# Mutating a minibinder against a Desulforamulus protein

The target is the carboxymuconolactone decarboxylase-like domain-containing protein from Desulforamulus.

Target sequence: MDLLKVLERLREEKPEVAAAIGNLRQAVLANATLDVKTANLVAIGIAAAIRNQDALTGHIKLAKEAGAAKDEVIGAVLLAIPPGLNSRRVI

Starting binder sequence: GVDDIDVEKMSDEEIVEYVKNASPEDAKKLLKKYAKNILKEIKKEFKKKGKKSLKTLEKAFKDFKKAINKVSDKDVLMIFLSELILTKLQLQ

Co-folded model of the target and the binder:
């Protein structure tokens, strides 16, 4: 399943459905207990996992502005790799 | 069927397998149950932490559940499931 391709099709054919998914993601980020630096590092991992280049670039910029080190940014991107030890992707 | 299923006792892996193998109609019912259970758990965490920004999250969940009813493509339903799993992980 190509998640990015399916999501792009949703934005075109059923924009209200795509908006509902995006709005949930934004509400979750707004209610996370994480500080600004950490919240943007988590968003980097999500953007990398779904291969959204514009979101990835934007969140990298925001993370660096909030004090994230280069190694922290790289670590967040690496969390997007499907894991043997991580339940983020269920198979 | 799906009405007999207790999502609270299912692992994320069991929920994924159910949605993959079920009819679109049963998959939608399970996804709505799972979303409701996730919101229930989030409300408990917000009470423990004294957070007051729950209304926006509740509205987002309501609209998300309504959106489930507007699709029947299993690939799209798997996207809904992925978002719910990520939501659970980010708020716990």
């Amino acid at each position: 399943m190509d998640l990015l391709k399916v999501l792009e099709r949703l934005r075109e054919e059923k924009p209200e459905v795509a908006a509902a998914i995006g709005n949930l993601r934004q509400a979750v980020l707004a209610n996370a207990t994480l500080d600004v630096k950490t919240a943007n590092l988590v968003a980097i991992g999500i953007a990398a996992a779904i291969r959204n280049q514009d979101a990835l670039t934007g969140h990298i910029k925001l993370a660096k502005e909030a004090g994230a080190a280069k190694d922290e940014v790289i670590g967040a991107v690496l969390l997007a790799i499907p894991p043997g030890l991580n339940s983020r992707r269920v198979i | 069927g799906v009405d007999d299923i207790d999502v609270e006792k299912m692992s994320d892996e069991e929920i994924v397998e159910y949605v993959k193998n079920a009819s679109p109609e049963d998959a939608k019912k399970l996804l709505k149950k799972y979303a409701k259970n996730i919101l229930k758990e989030i409300k408990k965490e917000f009470k423990k932490k004294g957070k007051k920004s729950l209304k926006t999250l509740e509205k987002a969940f309501k609209d998300f559940k309504k959106a489930i009813n507007k699709v029947s493509d299993k690939d799209v339903l798997m996207i809904f499931l992925s978002e719910l799993i990520l939501t659970k992980l980010q708020l716990q």

All structures and binding effects described here are computed predictions, not measurements.

## D12->Q, F61->M and E83->D

The variant with D12->Q, F61->M and E83->D ranks lower than the starting binder, which remains the parent sequence. It cannot be placed reliably on the target. In the parent, F61 touches target L24, while E83 lies against target I21 and forms a salt bridge with target R25. A shorter aspartate might struggle to reach that arginine, but the mutations' effects cannot be separated.

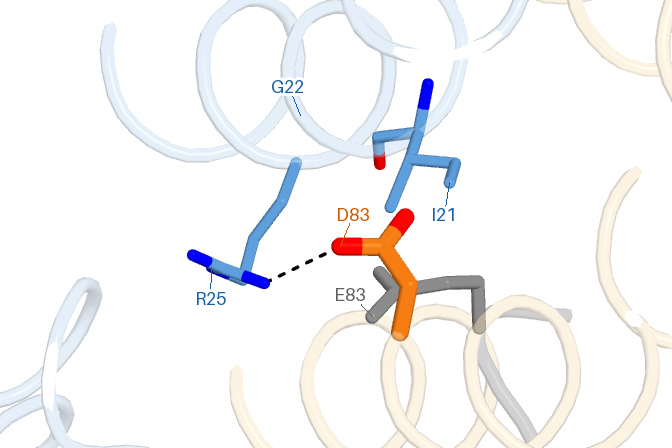
E83->D near target I21, G22 and R25, with the old side chain gray, the new one orange and target residues blue. Throughout, dashed lines are the polar contacts of just the one model drawn; the discussion ignores those that don't recur across predictions.

## E13->K

E13->K scores about level with the parent sequence and is not kept. Neither side chain makes a lasting target contact from this spot in binder helix 1, which probably explains why reversing the charge matters little.

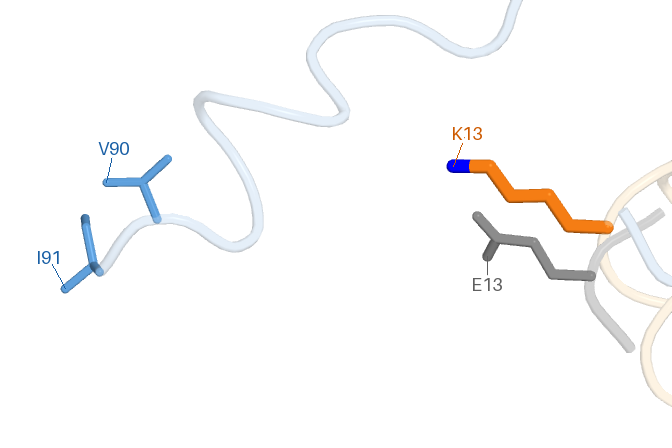
E13->K with target V90 and I91.

## S23->P, I79->V and S82->D

Together, S23->P, I79->V and S82->D rank higher and become the parent sequence. In binder helix 4, V79 retains the isoleucine's contacts with target L3 and V6 and adds L7. D82 reaches target L3, where serine had no steady partner, while loop position 23 stays out of contact. Binder L86 and L89 also meet target H59 and V42, respectively, suggesting that more of the helix engages, although binder D75 approaches the like-charged target D54.

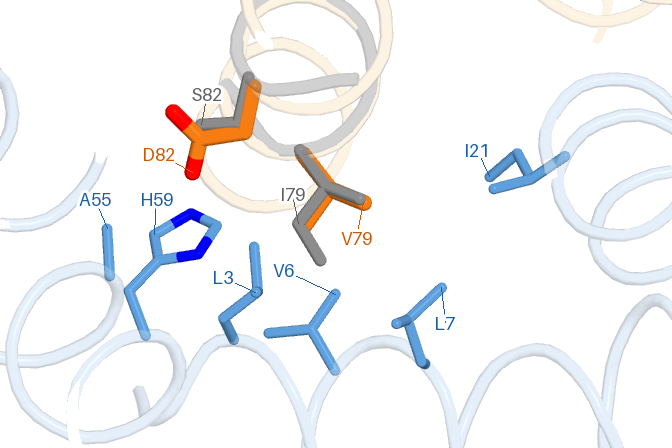
I79->V and S82->D, with the old binder overlaid on the new pose, near target L3, V6, L7 and H59.

## A60->F, K70->R and L89->E

Combining A60->F, K70->R and L89->E gives a variant that scores far below the parent sequence. Binder helix 3 gains contacts: F60 adds target N23 and A27, and R70 forms a salt bridge with target E16. However, E89 trades target V42 for I46, and binder L86 loses target H59. Placing a carboxylate on a nonpolar surface may cost more than the additions repay, though any of the mutations could contribute.

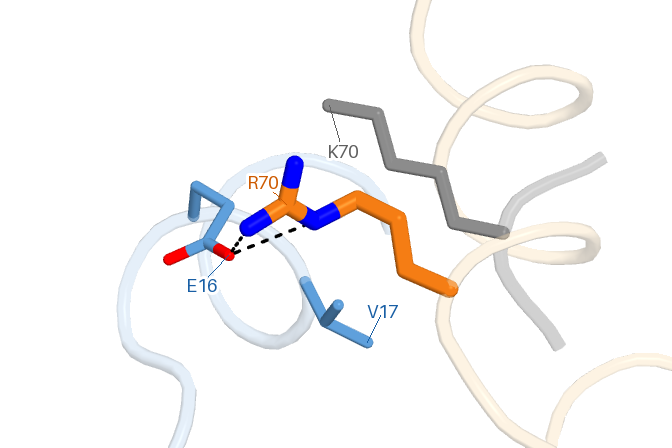
K70->R beside target E16 and V17.

## L89->I

L89->I ranks higher and is carried forward. Leucine touches target V42, whereas isoleucine nestles among target A39, V42, A43 and I46. Both are hydrophobic and equal in size, so the benefit probably comes from shape: isoleucine branches closer to the backbone.

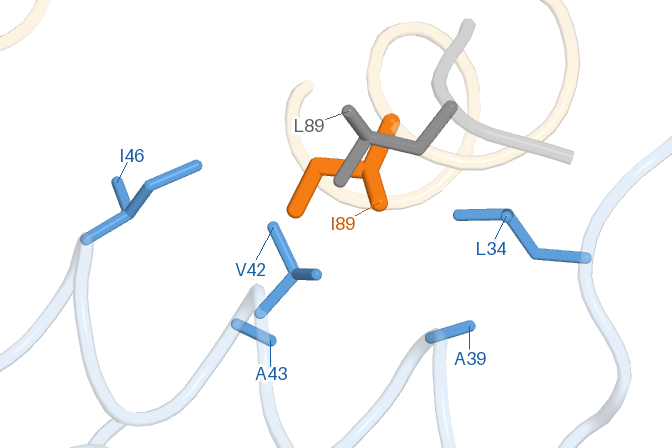
L89->I among target A39, V42, A43 and I46.

## L57->I

With L57->I, the ranking hardly moves, and the parent sequence stands. This helix 3 residue keeps target A27 and exchanges target V28 for N31, apparently an even trade.

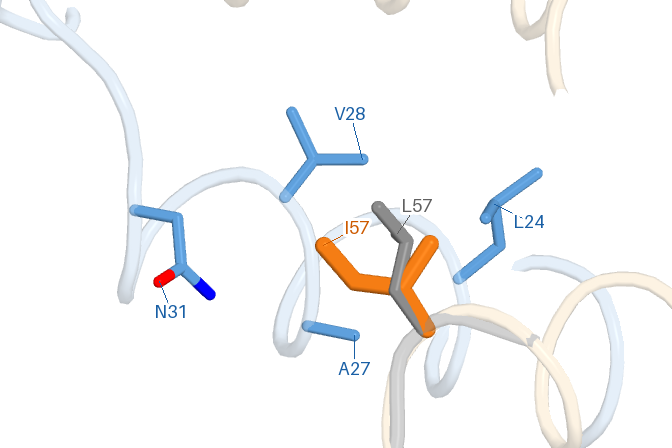
L57->I near target A27, V28 and N31.

## D82->S

The reversion D82->S scores below the parent sequence. Aspartate rests against target L3 and H59 and hydrogen-bonds to the histidine; serine preserves only the hydrogen bond. This isolates one of the mutations adopted together earlier and suggests that aspartate's fit or charge contributes beyond that bond.

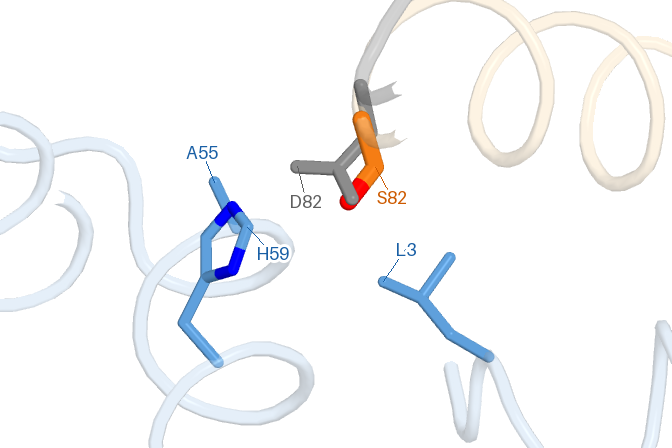
D82->S with target L3, A55 and H59.

## A67->L, I89->L and Q90->M

A variant carrying A67->L, I89->L and Q90->M ranks lower. In helix 3, L67 adds target E16 and A20, and in helix 4, M90 adds target L29 and hydrogen bonds around target T33 and L34. L89, however, loses target A39. Undoing the favorable isoleucine plausibly accounts for some of the decline, and added contacts alone do not ensure stronger predicted binding.

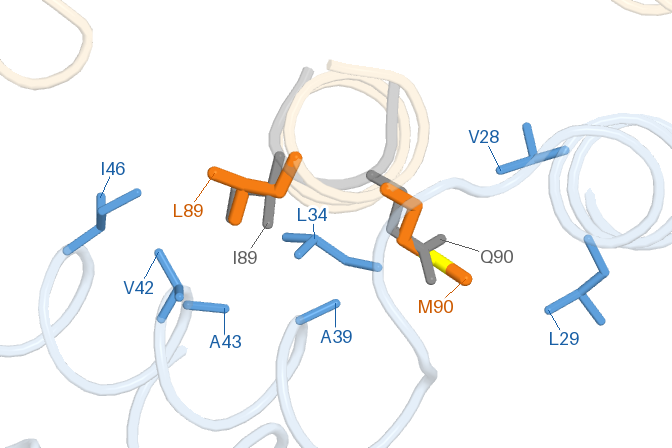
Q90->M and I89->L near target L29, L34, A39, V42 and I46.

## D73->E, F80->V and Q90->N

D73->E, F80->V and Q90->N together score below the parent sequence. Loop residue 73 switches its salt bridge from target R9 to K14 and approaches the negative target E13. V80 loses the phenylalanine's contacts with target V17 and I21. N90 keeps target V28 but gives up A32, A39 and a backbone hydrogen bond with T33. The smaller side chains may leave nonpolar surface uncovered, though no mutation is tested alone.

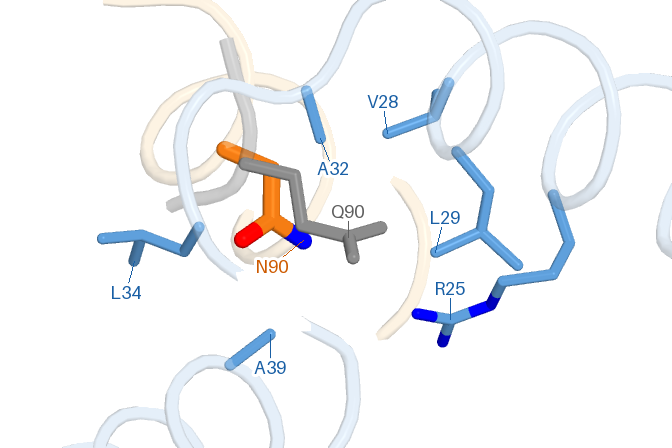
Q90->N with target V28, A32, L34 and A39.

## T87->I

On its own, T87->I ranks lower. This helix 4 residue keeps target V28 and adds L24, but binder L91, a turn away, loses target V28 and N31. The bulkier isoleucine may gain its contact by displacing that neighbor.

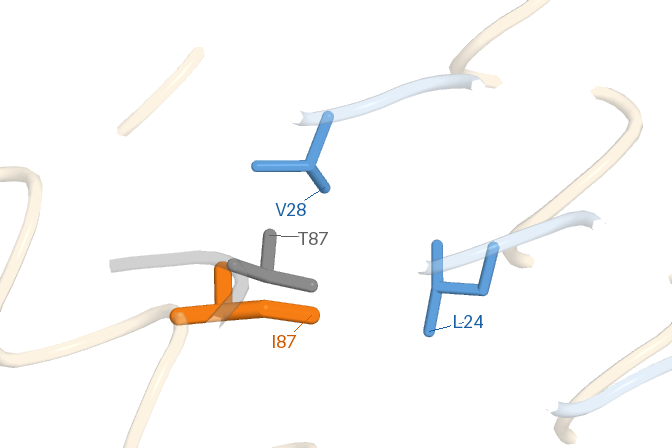
T87->I beside target L24 and V28.

## D82->E

The conservative mutation D82->E scores below the parent sequence. Glutamate only grazes target L3 and loses target H59, including the hydrogen bond. Since the charge is unchanged, the extra methylene probably puts the carboxylate out of position.

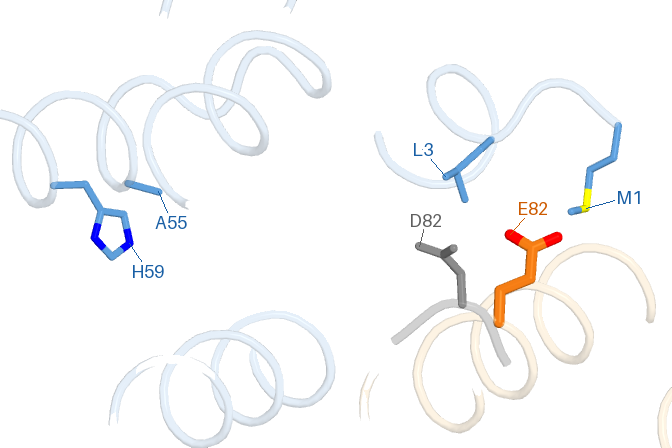
D82->E near target L3, A55 and H59.

## D75->P

D75->P leaves the ranking essentially unchanged and is not adopted. Near the start of helix 4, proline keeps target V6, loses target M1 and removes a negative charge close to target D54. Reduced repulsion may offset the lost contact.

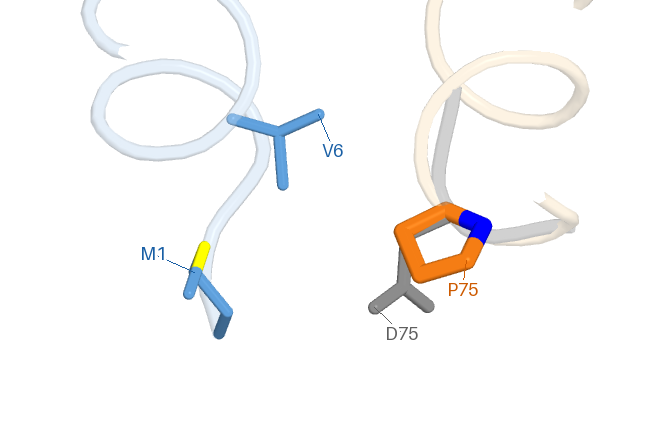
D75->P with target M1 and V6.

## A60->V, V79->K and F80->W

With A60->V, V79->K and F80->W, the binder ranks far lower. No trustworthy bound arrangement emerges, so only the parent's contacts offer clues: A60 meets target L24, V79 meets target L3, V6 and L7, and F80 meets target V17 and I21. These partners are all hydrophobic, so burying lysine's charge could be costly, and the other enlarged side chains could crowd the interface.

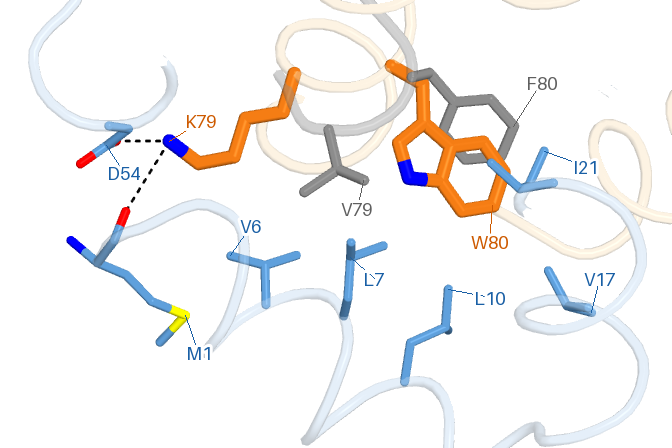
V79->K and F80->W near target V6, L7, V17 and I21.

## E13->D, M78->P and L91->N

The combination of E13->D, M78->P and L91->N scores far below the parent sequence. In the current parent, binder E13 touches target I50 and forms a salt bridge with target R51; aspartate does neither. N91 merely brushes target V28, where leucine covered V28 and N31. Position 78 has little target contact either way, but proline may distort helix 4. Each is a plausible cause.

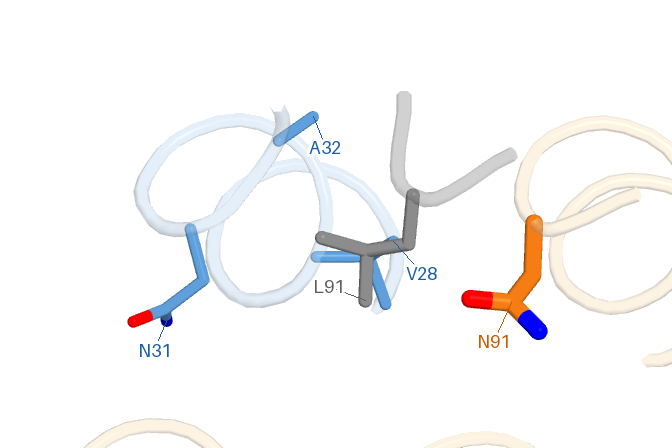
L91->N beside target V28, N31 and A32.

## L57->F

L57->F scores above the parent sequence and replaces it. The aromatic ring lies against target L24, whereas leucine touched target A27 and V28. Helix 4 adjusts too: L86 reaches target A43, E83 shifts from target I21 to L24, and Q90 hydrogen-bonds to the backbone of target A39. Binder A60 loses target L24, and binder D75 no longer sits near target D54. The gain may reflect this wider resettling as much as the ring itself.

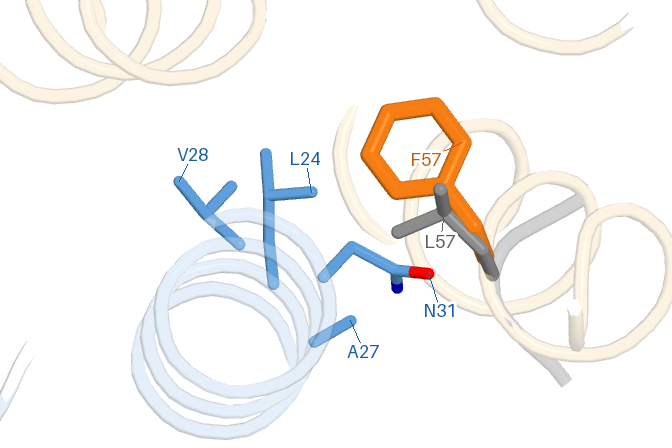
L57->F with target L24, A27, V28 and N31.

## E13->K in the F57 background

Applied to this parent sequence, E13->K ranks lower. Lysine still touches target I50, but the salt bridge with target R51 gives way to neighboring positive charges. The same mutation was neutral when position 13 had no steady contact, so its charge seems to matter once helix 1 engages the target.

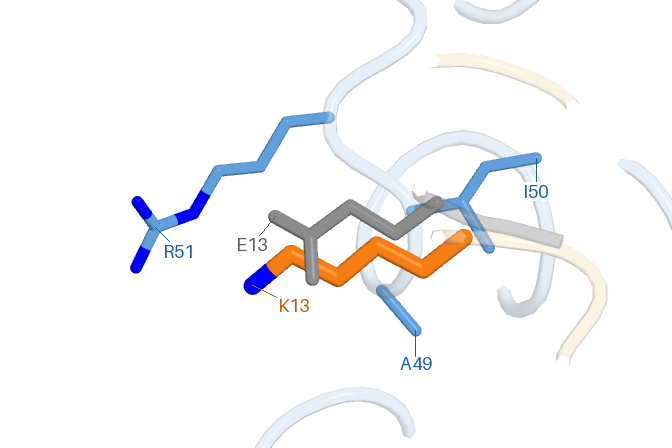
E13->K near target A49, I50 and R51.

## D63->E, E83->Q and L91->F

D63->E, E83->Q and L91->F yield a variant that ranks far lower. Position 63 only skims target A20 before and after. Q83 still touches target R25 but, being neutral, forms no salt bridge. F91 loses target A32, and binder Q90 loses its hydrogen bond to target A39. The missing charge pair is a likely contributor, though its effect is not isolated.

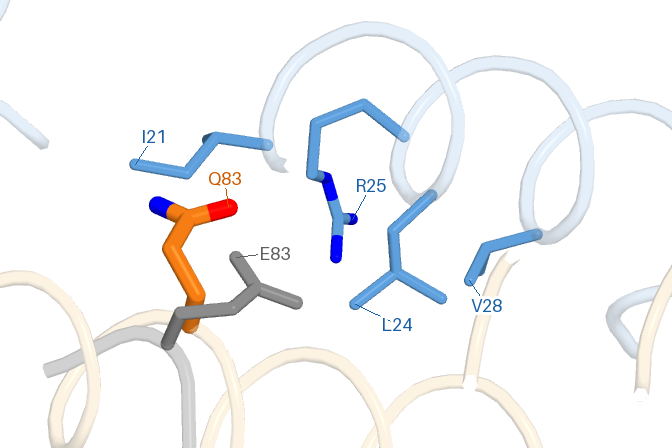
E83->Q among target I21, L24, R25 and V28.

## V16->I, K51->I and E83->L

The variant with V16->I, K51->I and E83->L scores far below the parent sequence. L83 contacts target I21, L24 and R25 but cannot pair with the arginine's charge. In a binder loop, I51 loses the lysine's hydrogen bond to the backbone of target N31. In helix 1, residue 16 moves from target N52 to I50, and E13 loses its salt bridge with target R51. The new nonpolar contacts apparently cannot replace these polar links.

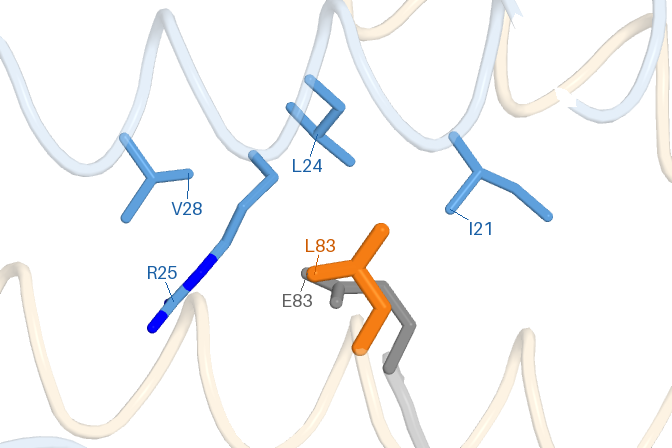
E83->L among target I21, L24, R25 and V28.

## The resulting design

The best design carries S23->P, L57->F, I79->V, S82->D and L89->I. It ranks far higher than the starting binder, and its interface is predicted with confidence.

Final sequence: GVDDIDVEKMSDEEIVEYVKNAPPEDAKKLLKKYAKNILKEIKKEFKKKGKKSLKTFEKAFKDFKKAINKVSDKDVLMVFLDELILTKIQLQ

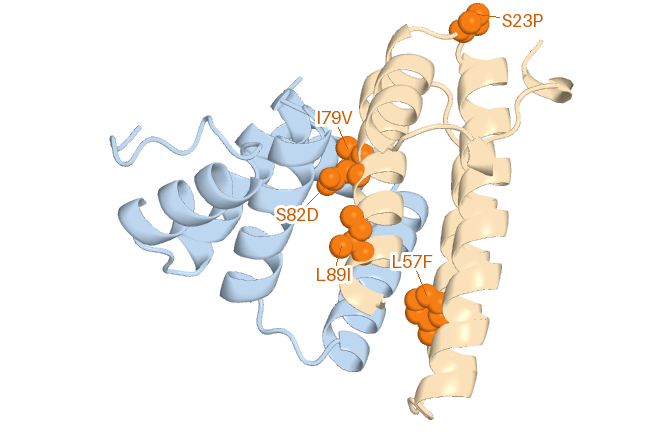
The whole final complex, with the target pale blue, the binder pale orange and side chains that differ from the start as orange spheres.

## What this target wants from a binder

The predictions favor a hydrophobic face built from binder helices 3 and 4. Binder F57, F61, F64 and F80 cover target V17, I21 and L24, while V76 and V79 meet target V6, L7 and L10. Binder I89 lies against target I46, and T87 and L91 cover target V28. Single mutations support phenylalanine over leucine at 57, isoleucine over leucine at 89, and threonine over isoleucine at 87.

Around that face, the predictions favor acidic side chains of suitable length: binder D82 at target H59, E13 at target R51, and E83 at target R25. The case for E83 is less direct, because every replacement comes with other mutations. Binder K51 and Q90 add hydrogen bonds to the target backbone, and binder D73 pairs with target R9.

The modelled outcomes argue against lysine facing target R51 and against serine or glutamate at binder position 82. More tentatively, they discourage charges at binder positions 79 and 89, a small side chain at 80, and loss of the negative charge at 83.